Researcher: The target is a DUF3617 family protein from Oryzomicrobium.

Target sequence: MPRPTFHRLALPALALLLPFASAQAADPVVQPGLWEFRMEISAPGGMTAIPAQTLKRCLTAKDIAENRHIAPNDPKNPCTVSNVKNSGGKFSYDLACKTGGQSMTGSATGTVAAESFDLQSKMRFSPSIEGLGEVQQRMTGKRIGTC

Starting minibinder: QNDSAEFVIELHRRFNENLVRFLEKLREAGVSAKKVERLFREFEEKMPAFMVNPDFDFDDFDFDFDSD

Here is the predicted structure of the unmutated complex.
Amino acid sequence: MPRPTFHRLALPALALLLPFASAQAADPVVQPGLWEFRMEISAPGGMTAIPAQTLKRCLTAKDIAENRHIAPNDPKNPCTVSNVKNSGGKFSYDLACKTGGQSMTGSATGTVAAESFDLQSKMRFSPSIEGLGEVQQRMTGKRIGTC
Amino acid sequence: QNDSAEFVIELHRRFNENLVRFLEKLREAGVSAKKVERLFREFEEKMPAFMVNPDFDFDDFDFDFDSD
Repeated sequence: MPRPTFHRLALPALALLLPFASAQAADPVVQPGLWEFRMEISAPGGMTAIPAQTLKRCLTAKDIAENRHIAPNDPKNPCTVSNVKNSGGKFSYDLACKTGGQSMTGSATGTVAAESFDLQSKMRFSPSIEGLGEVQQRMTGKRIGTC
Repeated sequence: QNDSAEFVIELHRRFNENLVRFLEKLREAGVSAKKVERLFREFEEKMPAFMVNPDFDFDDFDFDFDSD
């Protein structure tokens, strides 16, 4: 797939031989502002008795830019993201985490828009803990105002 | 090509980074059904804080791994 640099026509004949300069649709960009975040974890057998907690935070443009960094080779990072698919505000990926003798693996899918996101995942532990070997997660955010 | 999906993915990665560390600590402390239920409830109540703070250190959380 060629990079989306349509204006690089300095090579007239060769540029014509790259007819699929992909038109990159702009993906939604989360907007700075006051956001409400929510995370739910559930498991078979009723780990959902506690209402999910929410958090309100002011996200600046700097916060958003700094949280777009994925560092899969950082030795302090126990989690690796792989198999990322991302188009039109829809995404999916795999996640694998390991620290000490505990591991956790799974996959996630979600949507993101300028003022909201919604992610669902299923994560499996090894070893299991008291018969609990997996959880489902839902992480949502919504821009509710300005700061 | 940096986009808003990477922002959400990083929040989720960070949440699970803290979850896997929490699970390791739970196992090190010794598990019981009562302890597991209480500590997961506490983790869920505190988890919004490490979703949005990239400087957050898991060891700053005050979990009581020793009591049932």

Modeller: Every structure and every effect on binding here is a computed prediction, not a measurement.

Researcher: The first step is V8→F + I9→Y + V20→Q + E45→Q. In the binder's first helix, V8 and I9 meet target F91, and V20 lies against target P78 and M104. E45, in the second helix, hardly engages.

Modeller: Predicted affinity is about the same, so the start remains the parent. F8 reaches target W35, Y9 meets I70, and Q20 hydrogen-bonds to T99 and nearby backbone. These seem to be even trades.

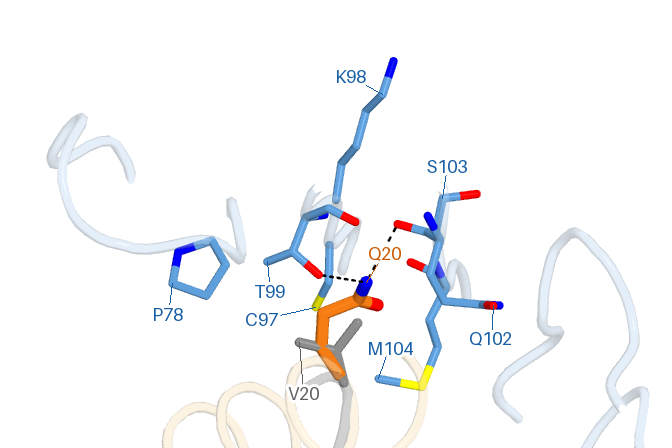
V20→Q near target T99, Q102 and M104, with the old side chain gray, the new one orange and target residues blue. Dashes in these pictures mark polar contacts in a single prediction; the description keeps to bonds found in a majority of the models.

Researcher: What about E24→R + E44→R + E45→P + M51→V? E24 hydrogen-bonds to target T99, M51 rests on target F37, M39 and M139, and E44 and E45 are peripheral.

Modeller: The predicted effect is neutral, and the parent stays. R24 keeps the T99 bond, R44 leans on target I50, and V51 retains only F37 of its old partners. The bond surviving a charge reversal suggests that charge matters little at 24.

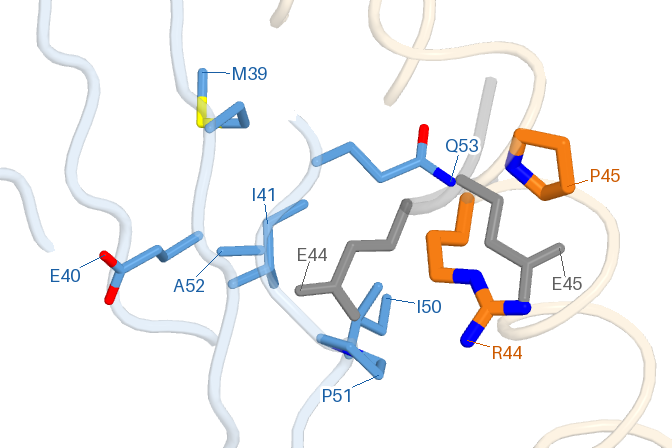
E44→R + E45→P beside target I50 and Q53.

Researcher: Next is N2→Y + R14→I + E45→M + M51→R. N2 and E45 only graze the target, R14 hydrogen-bonds to target N67, and M51 sits on its nonpolar patch.

Modeller: The calculation shows no real preference, so nothing is kept. I14 loses the bond, and R51 approaches the like-charged target R57. The contacts don't explain why this is tolerated.

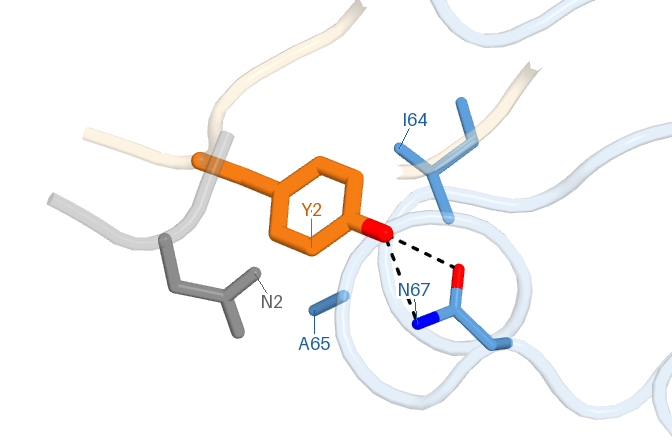
N2→Y near target I64 and N67, with the old binder laid onto the new pose.

Researcher: And N2→L + S4→L + F7→Q + L11→R? N2 is marginal, and S4 bonds to the backbone of target P28 and V30. F7 contacts target L59 and I64, while L11 touches F37, F117 and M139.

Modeller: The modelled interface is about as good, and the parent stands. L4 lies against target V30 and V112, Q7 hydrogen-bonds to N67 and the I64 backbone, and R11 makes little contact. New polar bonds may offset lost packing.

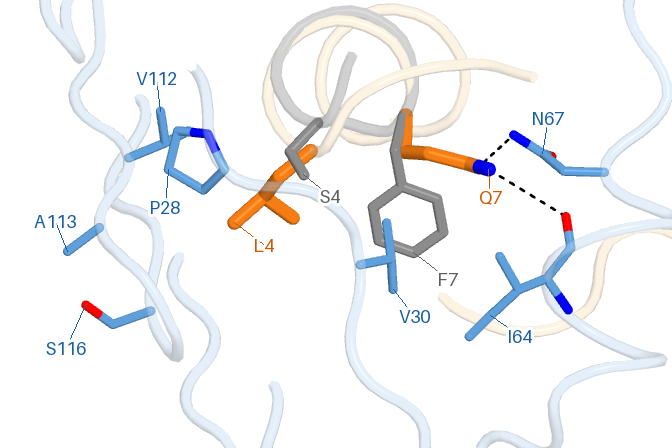
S4→L + F7→Q among target P28, V30, I64 and N67.

Researcher: Consider D3→S + S4→L + P48→V + V52→A. D3 bonds to target N86 but sits near the acidic D27, and S4 bonds to target backbone. P48 lies along target Q53 to L55, and V52 meets F37 and R57.

Modeller: Predicted affinity is higher, and this becomes the parent. S3 hydrogen-bonds to target D27, and L4 nestles against V30, W35 and V112. V48 holds Q53 and L55, while A52 draws back. Relieving charge repulsion plausibly helps, though no substitution is isolated.

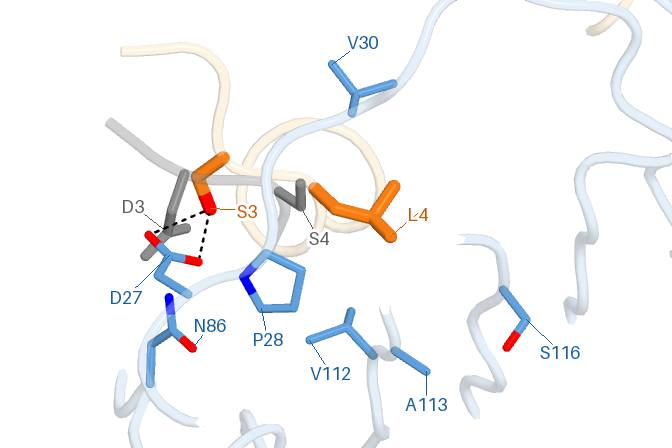
D3→S + S4→L near target D27, V30 and V112.

Researcher: What does N2→P + R13→V do? N2 makes a backbone bond with target V30. R13 bonds to target N77 and touches V81 and L95.

Modeller: Predicted binding scarcely moves, and neither is kept. P2 preserves the backbone bond, while V13 gives up N77 and adds target Y93. That polar contact appears dispensable.

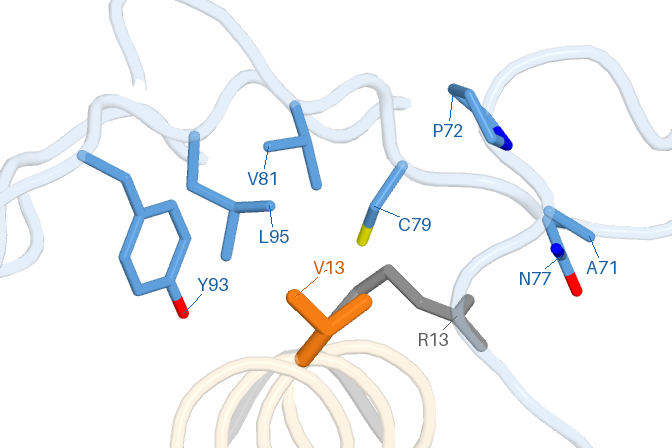
R13→V near target N77, V81, Y93 and L95.

Researcher: Now E10→I + R13→V + F15→V + E44→A. E10 skims target I70, R13 bonds to N77, F15 lies on M39 and I41, and E44 bonds to the I41 backbone.

Modeller: The modelled interface improves, giving a new parent. I10 settles against target N67, R68 and I70, V13 and V15 touch only lightly, and A44 keeps I50. Binder L4 and A5 gain backbone bonds to target D27. Smaller side chains may let the helices seat better, but the credit is shared.

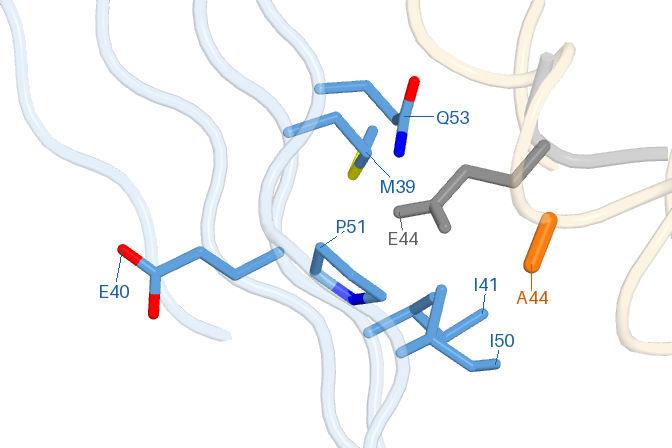
E44→A beside target I41, I50 and Q53.

Researcher: How does S3→T + R27→F + V36→P + M47→K fare? S3 bonds to target D27. Binder R27 and V36 flank target I129, and binder M47 rests on target M39 and I41.

Modeller: Predicted affinity is much lower, and the set is dropped. T3 loses its bond, P36 nearly leaves the target, F27 retains I129, and K47 keeps only M39. Proline may disturb the second helix, though the other substitutions could contribute.

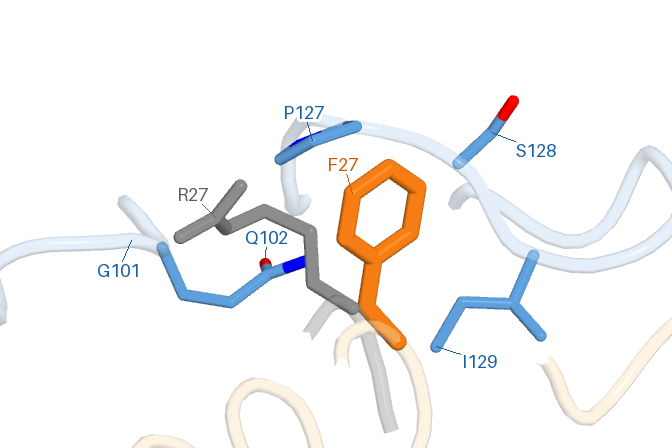
R27→F near target P127 and I129.

Researcher: Then R21→Y + V48→L + A52→E + N53→M? R21 touches target P78, and V48 spans target F37, M39 and L55. A52 makes a backbone bond to target R57, which N53 brushes.

Modeller: The calculation disfavors it, so the parent holds. Y21 and L48 gain contacts, but E52 loses target F37 and the R57 bond, and M53 has no lasting partner. Glutamate may fit poorly at this partly nonpolar spot.

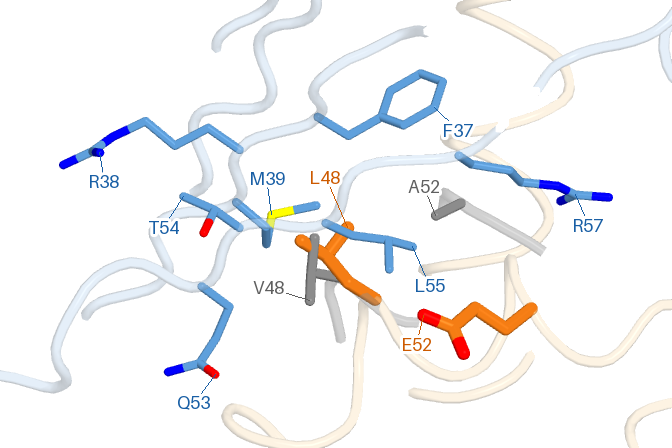
V48→L + A52→E near target F37, L55 and R57.

Researcher: Take A5→E + F7→H + L19→P + A49→E. A5 touches target F91, F7 meets V30, L59 and N67, and L19 covers M104 and F125. A49 is marginal.

Modeller: This is predicted to impair binding and is discarded. E5 bonds to target N86 instead of D27, H7 keeps only V30, and P19 loses F125. A mid-helix proline, unable to donate a backbone hydrogen bond, is a likely contributor.

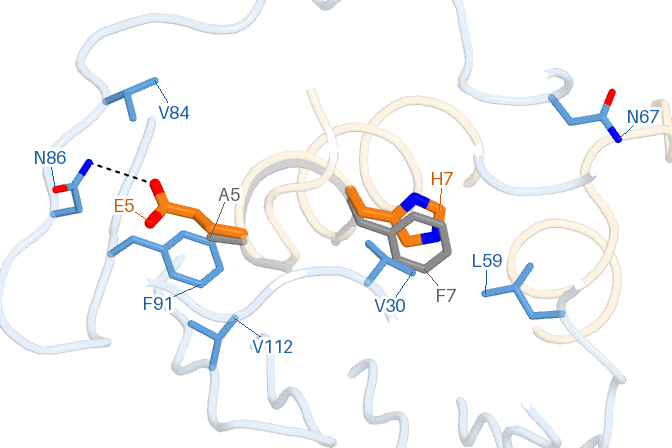
A5→E + F7→H near target V30, N86 and F91.

Researcher: What of A5→M + V15→A + R41→K + M47→R? A5 bonds to target D27, V15 grazes M39, R41 bonds to the T48 and A49 backbone, and binder M47 touches target M39 and I41.

Modeller: Predicted affinity holds level, leaving the parent in place. M5 and K41 lose those bonds, while R47 gains one to target Q137, perhaps compensating. Position 15 seems to need little bulk.

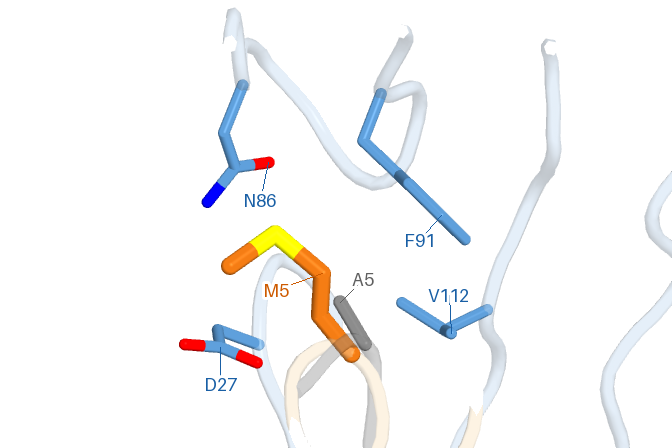
A5→M near target D27, N86 and F91.

Researcher: Next comes F7→Q + L11→R. F7 lies against target V30, L59 and N67, while L11 now only skims F37, F117 and M139.

Modeller: The predicted effect is positive, and both join the parent. Q7 keeps target V30 and bonds to the I64 backbone, which may anchor the helix. R11 sits near the like-charged target R57, so its contacts explain no gain. The pair was neutral in an earlier combination, suggesting that context matters.

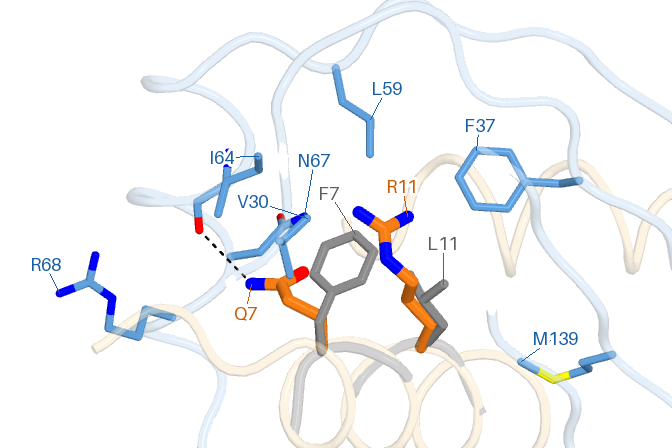
F7→Q + L11→R near target V30, F37 and I64.

Researcher: And L4→K + V15→M + R27→L + E37→L? L4 contacts target W35 and F117, V15 meets M39, R27 meets P127 and I129, and E37 bonds to T48.

Modeller: The modelled interface deteriorates, so none is kept. K4 bonds to target backbone but leaves both aromatics, and L37 disengages. Those losses may outweigh the extra packing from M15 and L27.

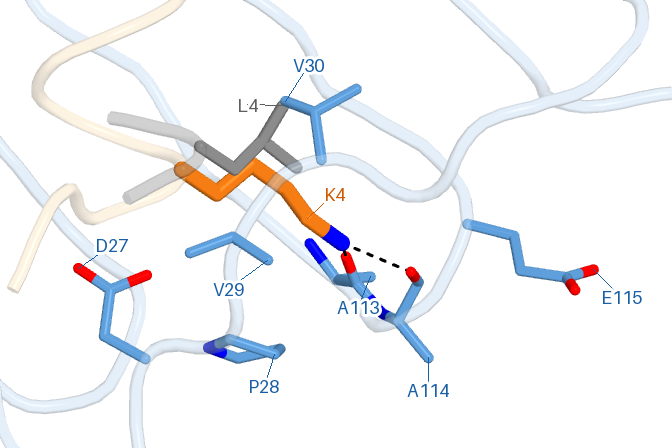
L4→K near target P28, V30, A113 and A114.

Researcher: Consider L4→V + A5→Q + R14→P + E17→L. L4 reaches target W35 and F117, A5 touches F91, R14 meets I70, and E17 lies along N77 to C79.

Modeller: It is strongly disfavored by the calculation, and the parent stays. V4 falls short of the aromatics, Q5 trades target F91 for N86, and P14 hardly reaches I70. L17 keeps the same partners. Proline probably distorts the helix, compounding a weaker grip near its start.

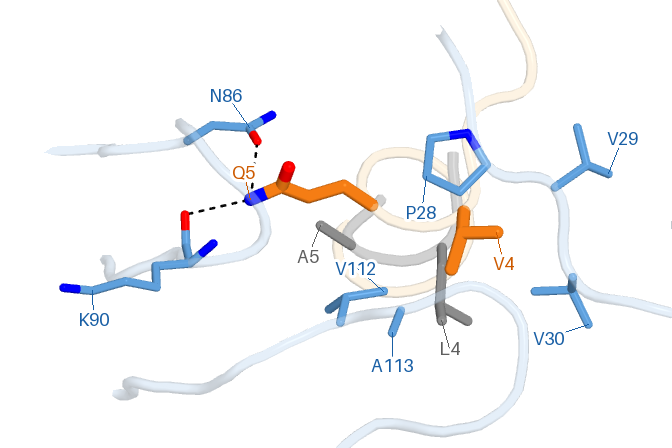
L4→V + A5→Q near target V30, N86 and V112.

Researcher: How about Q1→S + N2→P? Q1 touches target V29, and N2 meets R68 and makes a backbone bond with V30.

Modeller: Predicted affinity is essentially unchanged, as is the parent. Those contacts survive, and P2 adds target I64. Neighboring binder residues lose their bonds to target D27, suggesting these are not essential.

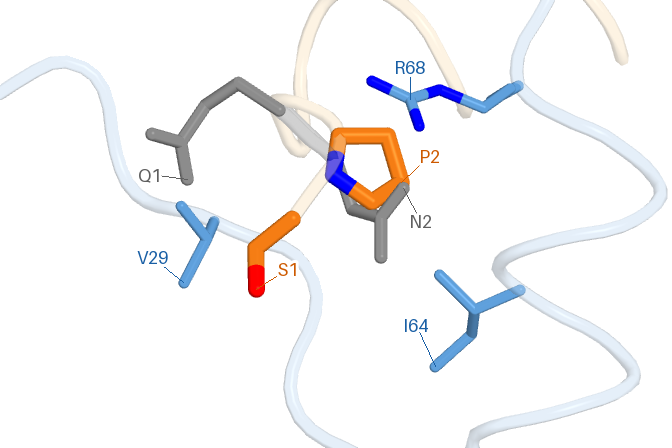
Q1→S + N2→P near target V29, I64 and R68.

Researcher: Now I9→N + E45→D. I9 rests on target F91 and Y93, and E45 on target Q53.

Modeller: The predicted effect is negative, and the pair is dropped. N9 loses Y93, while D45 keeps Q53. Since position 45 has accepted varied side chains, the likelier cause is a small polar residue facing aromatic rings.

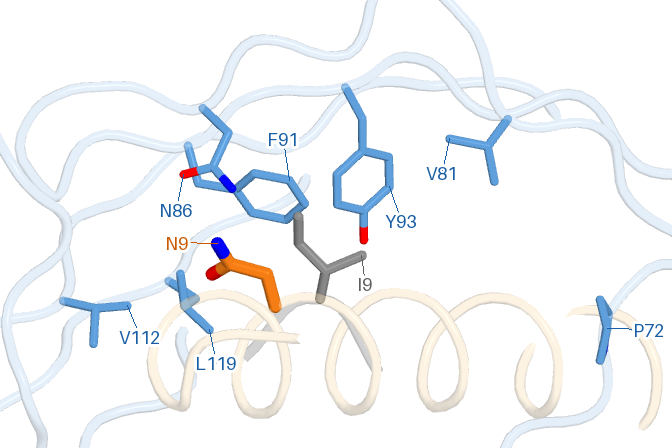
I9→N beside target F91 and Y93.

Researcher: What happens with N2→P + R21→E? N2 bonds to the backbone of target V30, and R21 touches target P78.

Modeller: The modelled interface neither gains nor loses appreciably, so the parent remains. Both contacts persist. Proline again suits this terminal loop, and charge seems unimportant at 21.

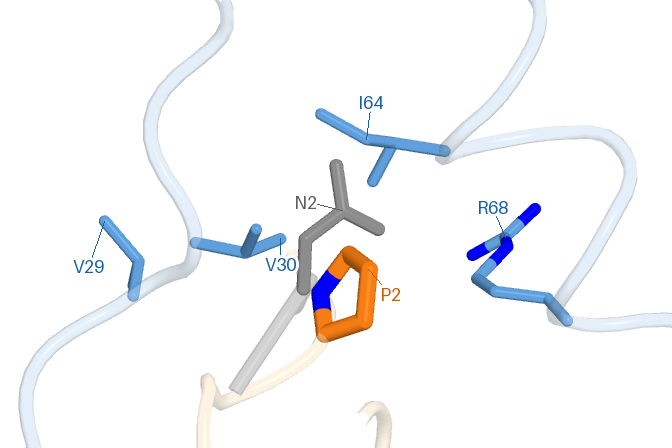
N2→P near target V30, I64 and R68.

Researcher: Take E17→L + V20→W + E24→L + E37→D. E17 and V20 share target P78, E24 meets G100 and Q102, and E37 bonds to T48.

Modeller: Predicted affinity falls, and nothing carries forward. The binder shifts, L17 and W20 both lose target P78, and binder N2 loses its bond to target V30. L24 and D37 stay in contact. Tryptophan may be too bulky where valine and glutamine fit.

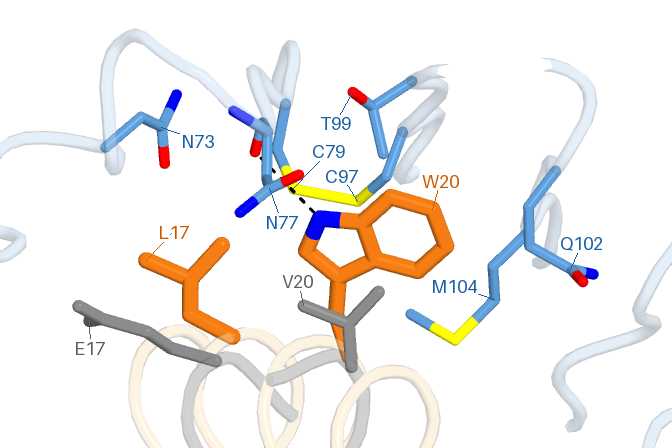
E17→L + V20→W near target C79, C97 and M104.

Researcher: And N2→I + I9→F + H12→L + R41→H? N2 bonds to target V30, and I9 contacts F91 and Y93. H12 bonds to target Y93, S121 and Q137, and R41 to T48 and A49.

Modeller: The calculation disfavors this, and the parent stays. F9 and L12 find nonpolar contacts, but H12's side-chain bonds disappear, as do the bonds at 2 and 41. Losing that polar network is a plausible cause, though it is not isolated.

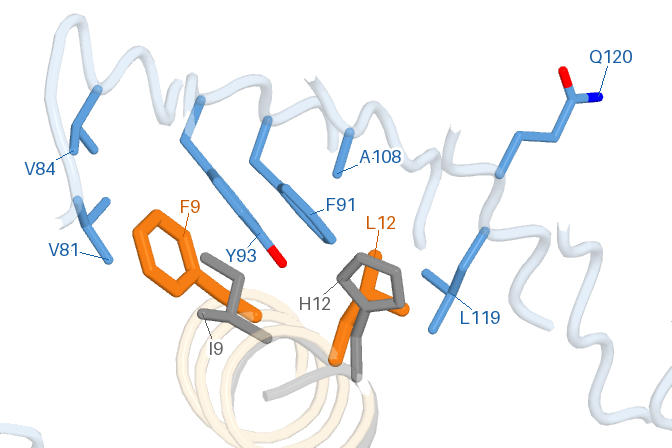
I9→F + H12→L near target F91, Y93 and L119.

Researcher: Which design is best overall?

Modeller: The parent formed by F7→Q + L11→R. It also carries D3→S + S4→L + E10→I + R13→V + F15→V + P48→V + V52→A + E44→A. Its modelled interface is confident, and its predicted affinity is much higher than the start's.

Final sequence: QNSLAEQVIIRHVRVNENLVRFLEKLREAGVSAKKVERLFREFAEKMVAFMANPDFDFDDFDFDFDSD

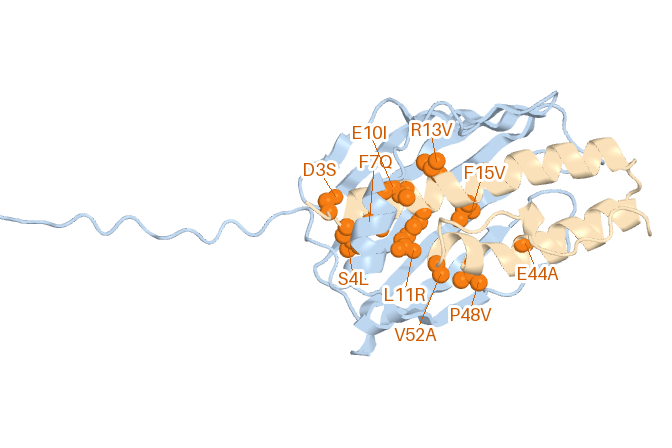
The final complex, with the target pale blue, the binder pale orange and side chains that differ from the start as orange spheres.

Researcher: What does this target want from a binder?

Modeller: The predictions favor a first helix with leucine at 4 against target W35 and F117, nonpolar residues at 8 and 9 against F91, and histidine at 12 bonding to Y93, S121 and Q137. Binder N16 also bonds to target Q137, while L19, V20 and L23 cover the surface from M104 to I129. In the second helix, F40, V48 and M51 supply nonpolar packing around target F37, M39 and I41.

Favored combinations also have serine at 3 beside target D27, isoleucine at 10, glutamine at 7 paired with arginine at 11, and small side chains at 13, 15, 44 and 52. Binder positions 2, 21 and 45 look permissive.

The calculations argue against proline at 14, 19 or 36, lysine or valine at 4, asparagine at 9, leucine at 12, tryptophan at 20 and glutamate at 52. All came alongside other substitutions, so each warning is an inference.